Reshaping a nanobody against a stress-response barrel protein

The target is a stress-response A/B barrel domain-containing protein from Porphyromonadaceae, possibly just one domain of it. The site is a helical surface that mixes nonpolar and charged side chains. None of the nanobodies described here has been made or assayed, and their structures and binding effects are all computed.

Target sequence: MLRHIVLFALDGFPTPGDKQRHLLRIKTSLEVLPQEINVLNSLSVRLNVNHEEEYDFLLEAEFNCEDCLKAYQDHPLHQRVIEDFVKPYLKSRACVDYIL

Starting nanobody: QVQLQESGGGLVQAGGSLRLSCAASGNIYTIYYDGWYRQAPGKERELVASISIFDITNYADSVKGRFTISRDNAKNTVYLQMNSLKPEDTAVYYCAAMLPGVKRSGIYNPAAWAYWGQGTQVTVSS

This is the structural model for those sequences.
Amino acid sequence: MLRHIVLFALDGFPTPGDKQRHLLRIKTSLEVLPQEINVLNSLSVRLNVNHEEEYDFLLEAEFNCEDCLKAYQDHPLHQRVIEDFVKPYLKSRACVDYIL
Amino acid sequence: QVQLQESGGGLVQAGGSLRLSCAASGNIYTIYYDGWYRQAPGKERELVASISIFDITNYADSVKGRFTISRDNAKNTVYLQMNSLKPEDTAVYYCAAMLPGVKRSGIYNPAAWAYWGQGTQVTVSS
């Protein structure tokens, strides 16, 4: 079983309120993906409460295999979320994958 | 909590058009699907149109090509543009919101929708 952990930092919003609303929409859009993507066993998004750190949210996803992670990353709905909601504001990204 | 309020209903002649609006407030960023249902006198509620958080749309066969669902995220409003209206489109129209955790096929089941508006009457005269 493979665990996929990603930290995201976003920037470029007019107000802190606009950023918070966008983060909430990102959370919902990502967390419904297990219902849409067969190879994705689970996905959770957690917003960072430590405002002294640069990262805004953590994504945690689980797969049965490395090929499943690849298929998820290539899936049109995953790509749509990334292209429409994440990439326009992406400041930095860090990723750790590990096996349970 | 999500609060939904419909507007734009009324009386229109066959062949005419109406645009329904559904204004949403409260915890709206948790919505998975927005949808429009309708209920004619003596009939069960039926799904008219739905739009997912990914802008994927679905329509009842009876309205395909005539009705268009859309969403304006800046105004937190969902629209139903109804063109080429027929007398059989006469019904109370309800907007509704479905939360995550229900299968996509649940869009056809009224019980799967967590929040409902009060309804707006659409009457299409011959």

Numbering runs sequentially along each chain, without an antibody scheme. Every swap is in the binder, and each mutant is built on the running best and compared with it.

In the starting model, the binder's CDR1 loop lays Tyr29 against target Arg21 and Leu24, and Tyr32 against Val32 and Gln35. From CDR2, Phe54 packs on a largely nonpolar patch that includes target Val32, Leu33, Leu77 and Val81, while Asp55 forms a salt bridge with target Arg80. CDR3 hydrogen-bonds to target Gln35 and pairs its Arg104 with target Glu36.

The first mutant changes threonine 30 to aspartate and arginine 104 to lysine, and predicted affinity holds about level. Either residue at 30 only grazes target Thr28. Lysine keeps the positive charge and the salt bridge to target Glu36, and also packs against it. The starting design remains the running best.

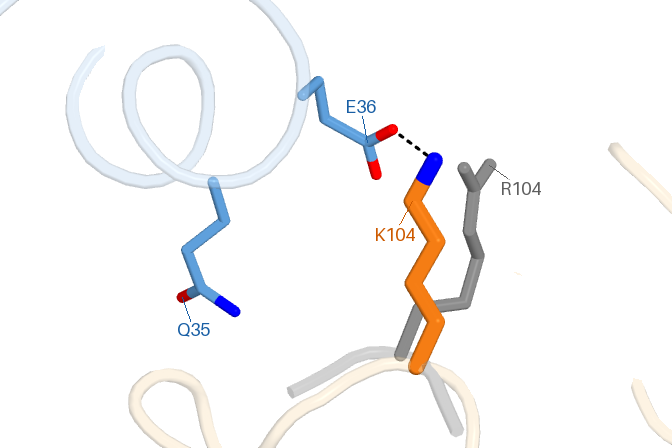
Arginine 104 to lysine beside target Gln35 and Glu36, with the old side chain gray, the new one orange and target residues blue. Throughout, dashed lines are the polar contacts of just the one model drawn; a bond that most other predictions lack is treated as absent in the text.

With threonine 30 to aspartate and tyrosine 32 to phenylalanine, predicted affinity falls sharply, and the mutant has no reliable pose. Asp30 was just tolerated, so suspicion rests on position 32. Phenylalanine keeps the ring but lacks the hydroxyl for hydrogen-bonding to target Glu36.

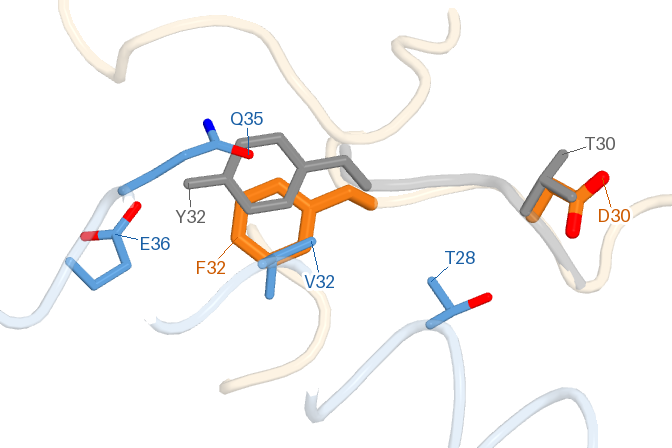
Tyrosine 32 to phenylalanine and threonine 30 to aspartate, with target Thr28, Val32, Gln35 and Glu36.

Aspartate 34 to methionine, in CDR1, and proline 100 to alanine, in CDR3, come next. Predicted affinity rises. Position 34 has no steady target contact before or after, while Ala100 packs on target Thr28 where proline met Val32. Binder Arg104 adds packing on target Glu36 and a backbone hydrogen bond to Gln35. However, binder Gly101 loses its bond to Gln35, Ile53 leaves Thr28, and framework Arg71 nears the like charge of target Arg80. These mixed shifts credit neither swap alone. This mutant becomes the running best.

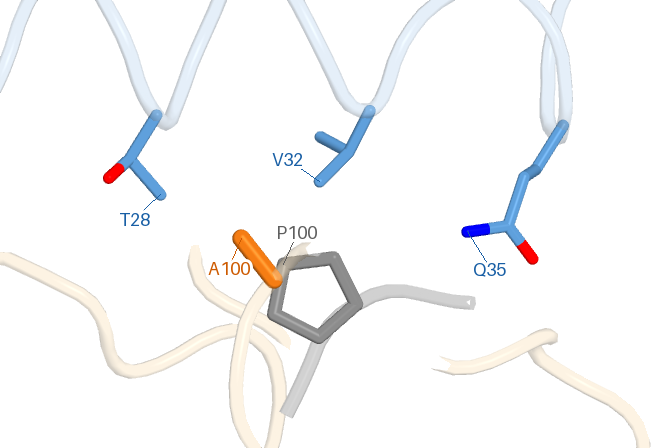
Proline 100 to alanine, with target Thr28, Val32 and Gln35.

Combining tyrosine 29 to phenylalanine, tyrosine 33 to serine, isoleucine 53 to threonine and alanine 100 to valine makes predicted affinity fall steeply. No convincing complex emerges. Thr53 puts a polar group where isoleucine packed on target Ser29, and valine may crowd target Thr28, but the causes cannot be separated.

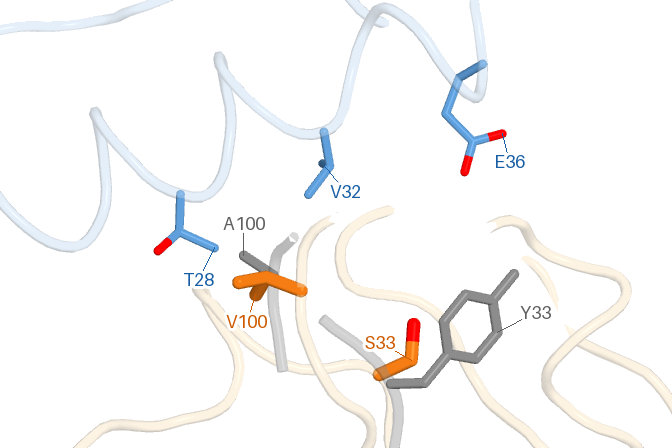
Alanine 100 to valine and tyrosine 33 to serine, laid onto the earlier pose near target Thr28, Val32 and Glu36.

For threonine 30 to valine with arginine 104 to leucine, predicted affinity falls a long way, leaving the placement uncertain. Position 30 had little contact to lose. Leucine cannot form a salt bridge with target Glu36, which is the likelier cost.

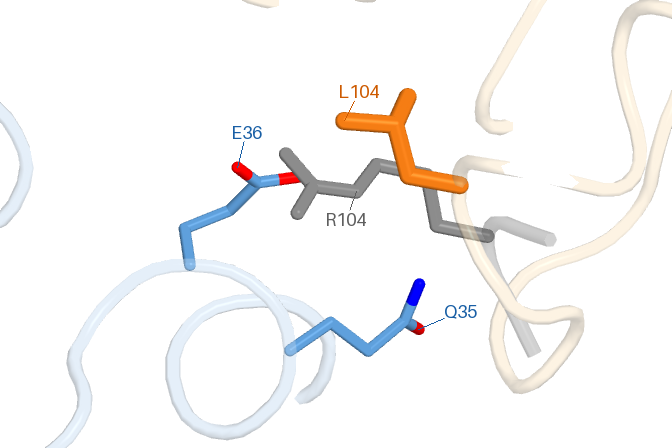
Arginine 104 to leucine, with target Gln35 and Glu36.

Another mutant carries tyrosine 29 to aspartate and arginine 104 to lysine. Predicted affinity falls heavily, with no dependable pose. Lysine was tolerated earlier, pointing to Asp29. An acid might seem suited to target Arg21 and Arg25, but tyrosine packed against them, and a short carboxylate probably cannot replace that broad surface.

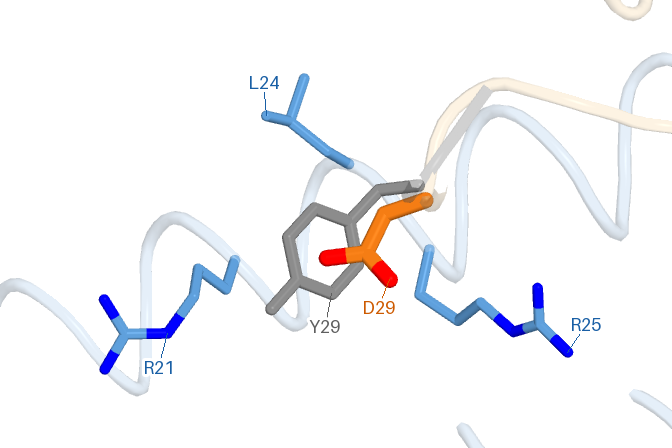
Tyrosine 29 to aspartate, with target Arg21, Leu24 and Arg25.

When lysine 103 to asparagine accompanies arginine 104 to lysine, predicted affinity rises. Position 103 only brushes target Gln35 either way. Lys104 retains the Glu36 salt bridge and its backbone bond to Gln35, and adds a hydrogen bond to that glutamine's backbone. This may help, though Lys104 brought no gain in the first mutant. Both swaps join the running best.

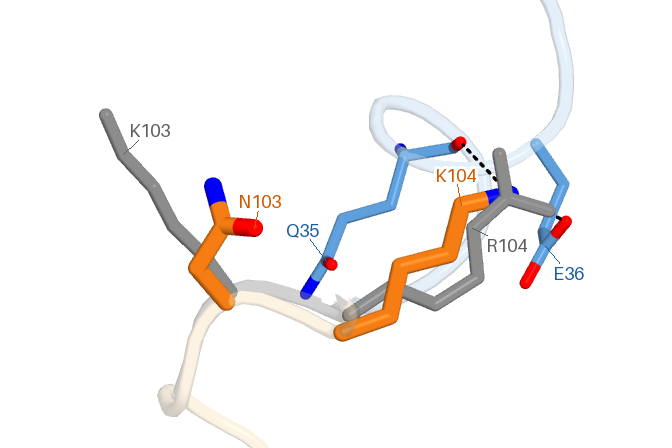
Arginine 104 to lysine and lysine 103 to asparagine, with target Gln35 and Glu36.

Isoleucine 28 to lysine, tyrosine 33 to phenylalanine, isoleucine 53 to aspartate and valine 102 to tyrosine together bring a large fall in predicted affinity. The pose is unresolved. Lys28 could repel target Arg25, and Asp53 puts charge where isoleucine packed on Ser29. Val102 bonded to target Gln35 through its backbone, which a bulky ring might displace.

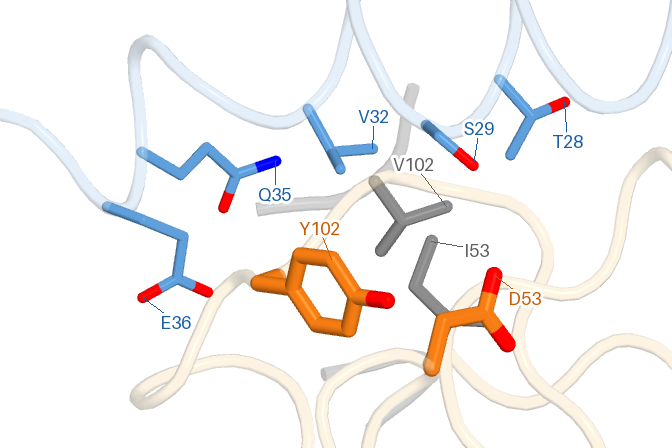
Isoleucine 53 to aspartate and valine 102 to tyrosine, laid onto the earlier pose near target Ser29, Val32 and Gln35.

After tyrosine 29 to lysine and phenylalanine 54 to leucine, predicted affinity falls far, and no trustworthy pose remains. Lysine brings positive charge toward target Arg21 and Arg25. Leucine is still nonpolar but may be too small for the patch that Phe54 covered.

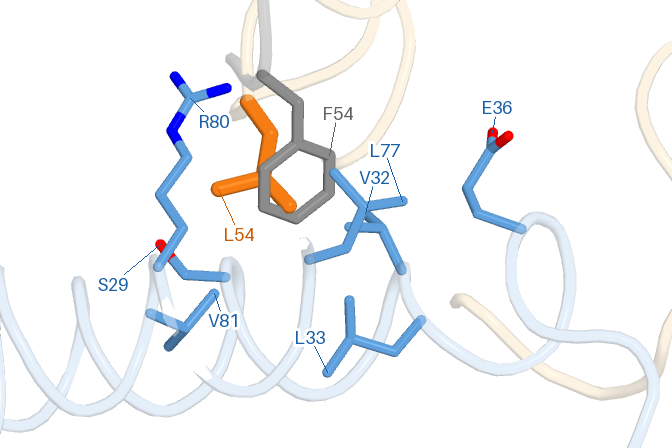
Phenylalanine 54 to leucine, with target Val32, Leu33, Leu77 and Val81.

Pairing tyrosine 32 to phenylalanine with tyrosine 33 to proline makes predicted affinity fall sharply, without a settled pose. The hydroxyl facing target Glu36 is missing again. Tyr33 scarcely touched the target, but proline restricts the backbone and could distort CDR1.

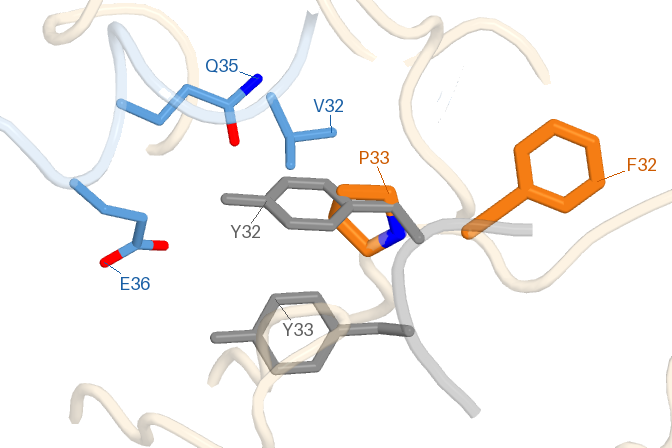
Tyrosine 32 to phenylalanine and tyrosine 33 to proline, with target Val32, Gln35 and Glu36.

In CDR2, isoleucine 53 to leucine comes with isoleucine 56 to glutamate. Predicted affinity falls steeply, and the binder cannot be placed with confidence. Leucine branches differently and may fit target Ser29 less well. Ile56 lightly touched target Glu36 and Leu77, both unwelcoming neighbors for an acid.

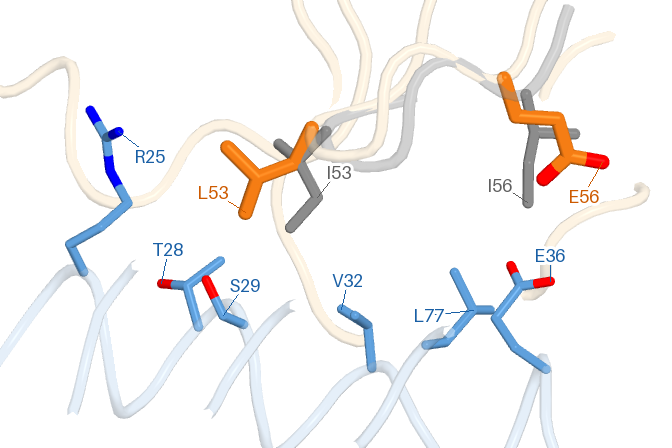
Isoleucine 53 to leucine and isoleucine 56 to glutamate, with target Ser29, Glu36 and Leu77.

With phenylalanine 54 to lysine and lysine 104 to glutamine, the fall in predicted affinity is large. No credible pose is found. Lys54 would put charge on the nonpolar patch near target Arg80, while neutral Gln104 gives up the Glu36 salt bridge. Either might suffice.

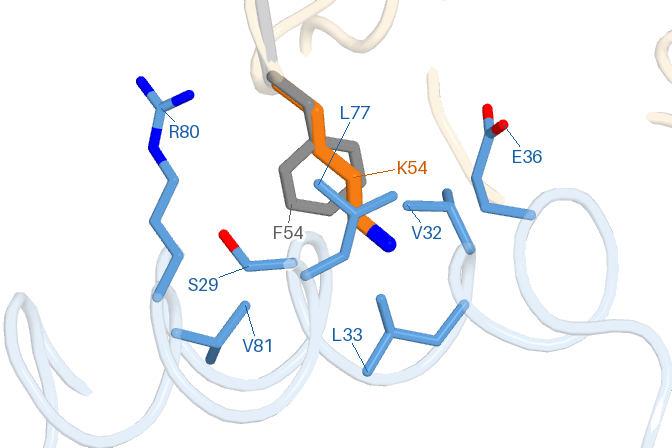
Phenylalanine 54 to lysine, laid onto the earlier pose near target Val32, Leu33, Leu77, Arg80 and Val81.

The next mutant combines tyrosine 29 to tryptophan, isoleucine 31 to arginine, aspartate 55 to tryptophan and lysine 104 to proline. Predicted affinity falls drastically, and the pose is doubtful. The charges that paired with target Arg80 and Glu36 both disappear, so little can be concluded about the larger side chains in CDR1.

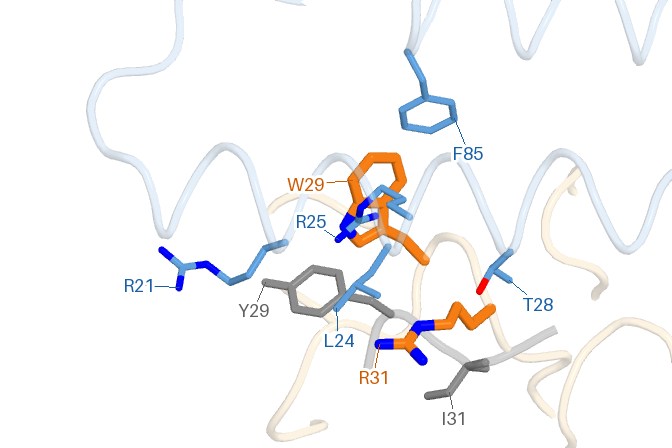
Tyrosine 29 to tryptophan and isoleucine 31 to arginine, laid onto the earlier pose near target Arg21, Leu24, Arg25 and Thr28.

Tyrosine 32 to asparagine plus aspartate 55 to serine produces a steep fall in predicted affinity, with no firm placement. Both newcomers can hydrogen-bond, but asparagine lacks the ring that packed on target Val32 and Gln35, and serine has no charge for target Arg80.

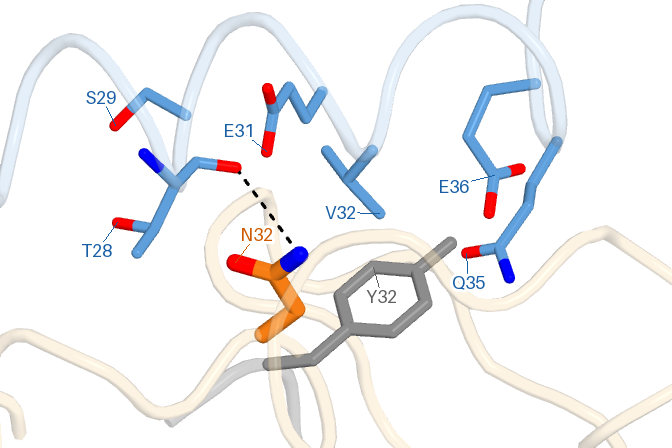
Tyrosine 32 to asparagine, with target Val32, Gln35 and Glu36.

Under threonine 30 to aspartate, tyrosine 33 to isoleucine, glycine 106 to leucine and alanine 111 to serine, predicted affinity rises. Asp30 still just skims target Thr28, Ile33 loses tyrosine's faint touch on Glu36, and CDR3 positions 106 and 111 have no steady target contact. The contacts do not explain the gain, though altered loop shape might. All four swaps enter the running best.

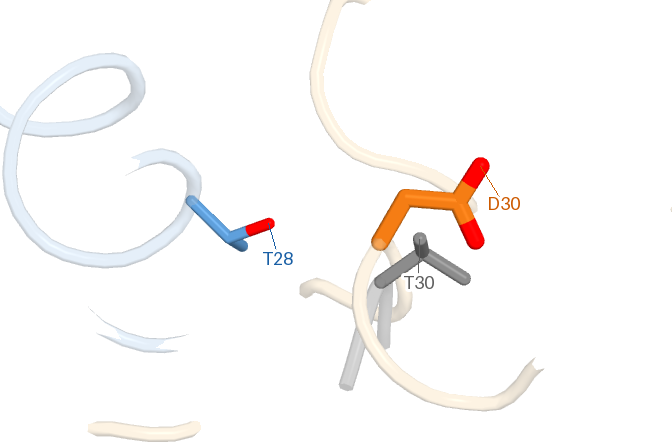
Threonine 30 to aspartate, with target Thr28.

Tyrosine 29 to phenylalanine returns alongside isoleucine 31 to serine, and predicted affinity falls heavily. The pose is unreliable. Tyr29 bonded to target Thr28 through its backbone, which phenylalanine shares, and Ile31 hardly met that residue. The contacts leave the cause unclear.

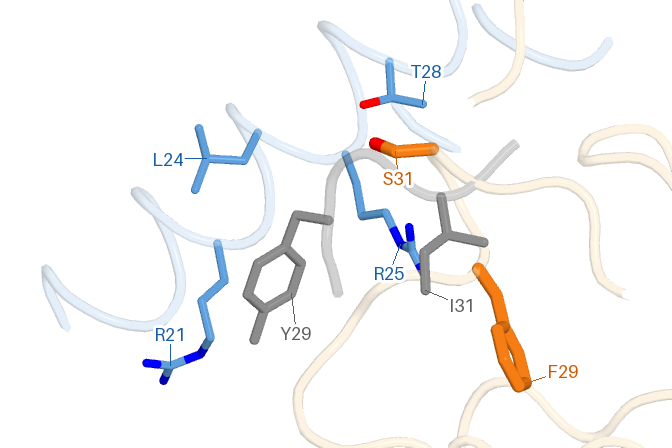
Tyrosine 29 to phenylalanine and isoleucine 31 to serine, laid onto the earlier pose near target Arg21, Leu24, Arg25 and Thr28.

Tyrosine 29 to lysine and phenylalanine 54 to leucine are tried again on the current running best. Predicted affinity falls far, though this time a pose can be read. Lys29 keeps target Leu24 and the backbone bond to Thr28 but loses Arg21 and Arg25. Leu54 holds target Val32 and Glu36 but loses Leu33, Leu77, Val81 and the backbone bond to Arg80. Extra packing by binder Ile53 and Asp55 does not compensate, suggesting that the rings supply coverage that is hard to replace.

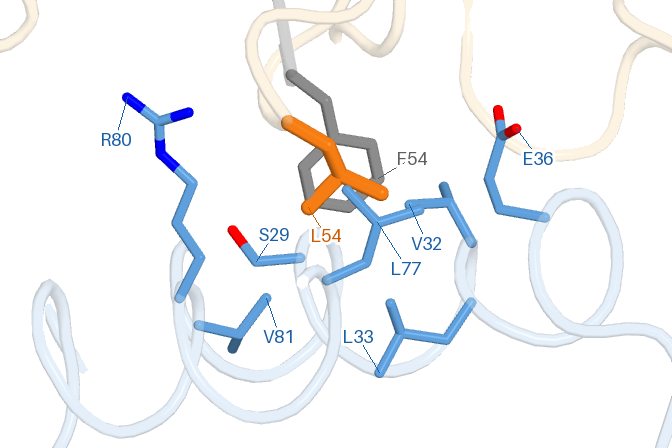
Phenylalanine 54 to leucine, with target Val32, Leu33, Glu36, Leu77, Arg80 and Val81.

Changing isoleucine 53 to asparagine and isoleucine 56 to valine makes predicted affinity fall sharply, with no clear pose. Valine trims a marginal contact with target Glu36 and Leu77. Asparagine makes the side chain against target Ser29 polar and may be the greater disturbance.

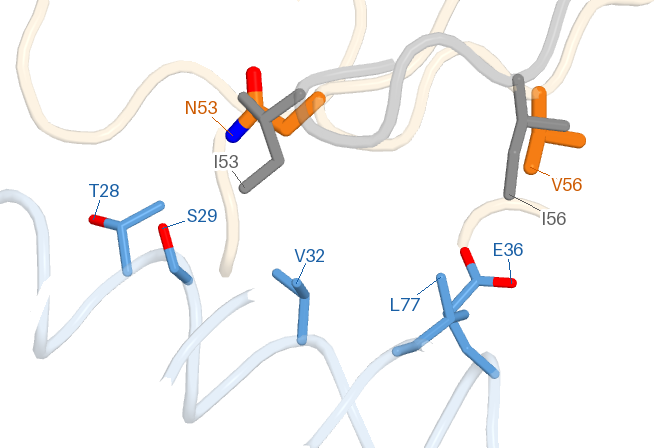
Isoleucine 53 to asparagine and isoleucine 56 to valine, with target Ser29, Glu36 and Leu77.

For tyrosine 32 to threonine with isoleucine 53 to valine, predicted affinity falls steeply and the placement is uncertain. Threonine has a hydroxyl but probably lacks the reach to target Glu36, and valine offers target Ser29 less surface.

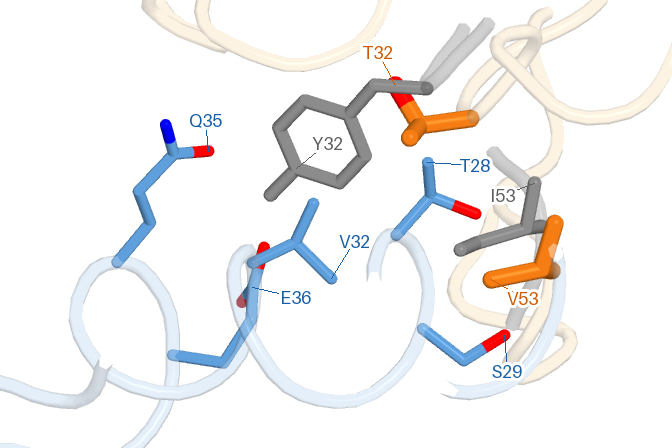
Tyrosine 32 to threonine and isoleucine 53 to valine, with target Ser29, Val32, Gln35 and Glu36.

The best design overall carries Asp30, Ile33, Met34, Ala100, Asn103, Lys104, Leu106 and Ser111. Its predicted affinity is far above the start's, and its interface is modelled with confidence.

Final nanobody: QVQLQESGGGLVQAGGSLRLSCAASGNIYDIYIMGWYRQAPGKERELVASISIFDITNYADSVKGRFTISRDNAKNTVYLQMNSLKPEDTAVYYCAAMLAGVNKSLIYNPSAWAYWGQGTQVTVSS

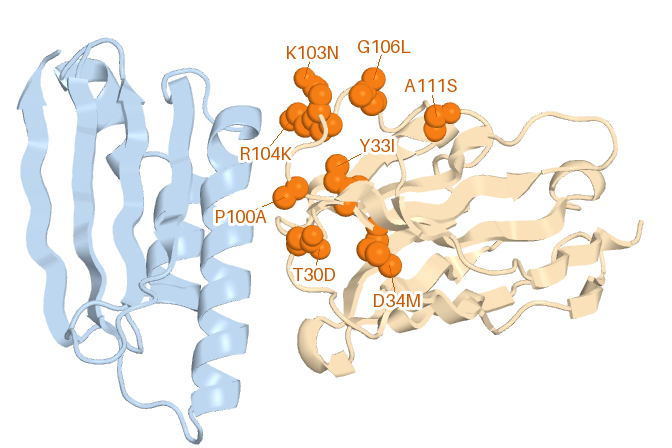
The final complex, with the target pale blue, the binder pale orange and side chains that differ from the start as orange spheres.

Against this target, the predictions favor keeping the binder's aromatic core: Tyr29 along target Arg21, Leu24 and Arg25, Tyr32 with its ring on Val32 and its hydroxyl toward Glu36, and Phe54 across Val32, Leu33, Leu77 and Val81. They also favor binder Ile53 against target Ser29, an acid at 55 for Arg80, a positive side chain at 104 for Glu36, and a CDR3 backbone that bonds to Gln35 at 102 and 104.

The swaps to avoid are those that shrink the rings, put charge on the nonpolar patch or remove a salt bridge, although swaps made in groups leave individual blame uncertain. The predicted gains come from mutants that preserve this core while varying its surroundings.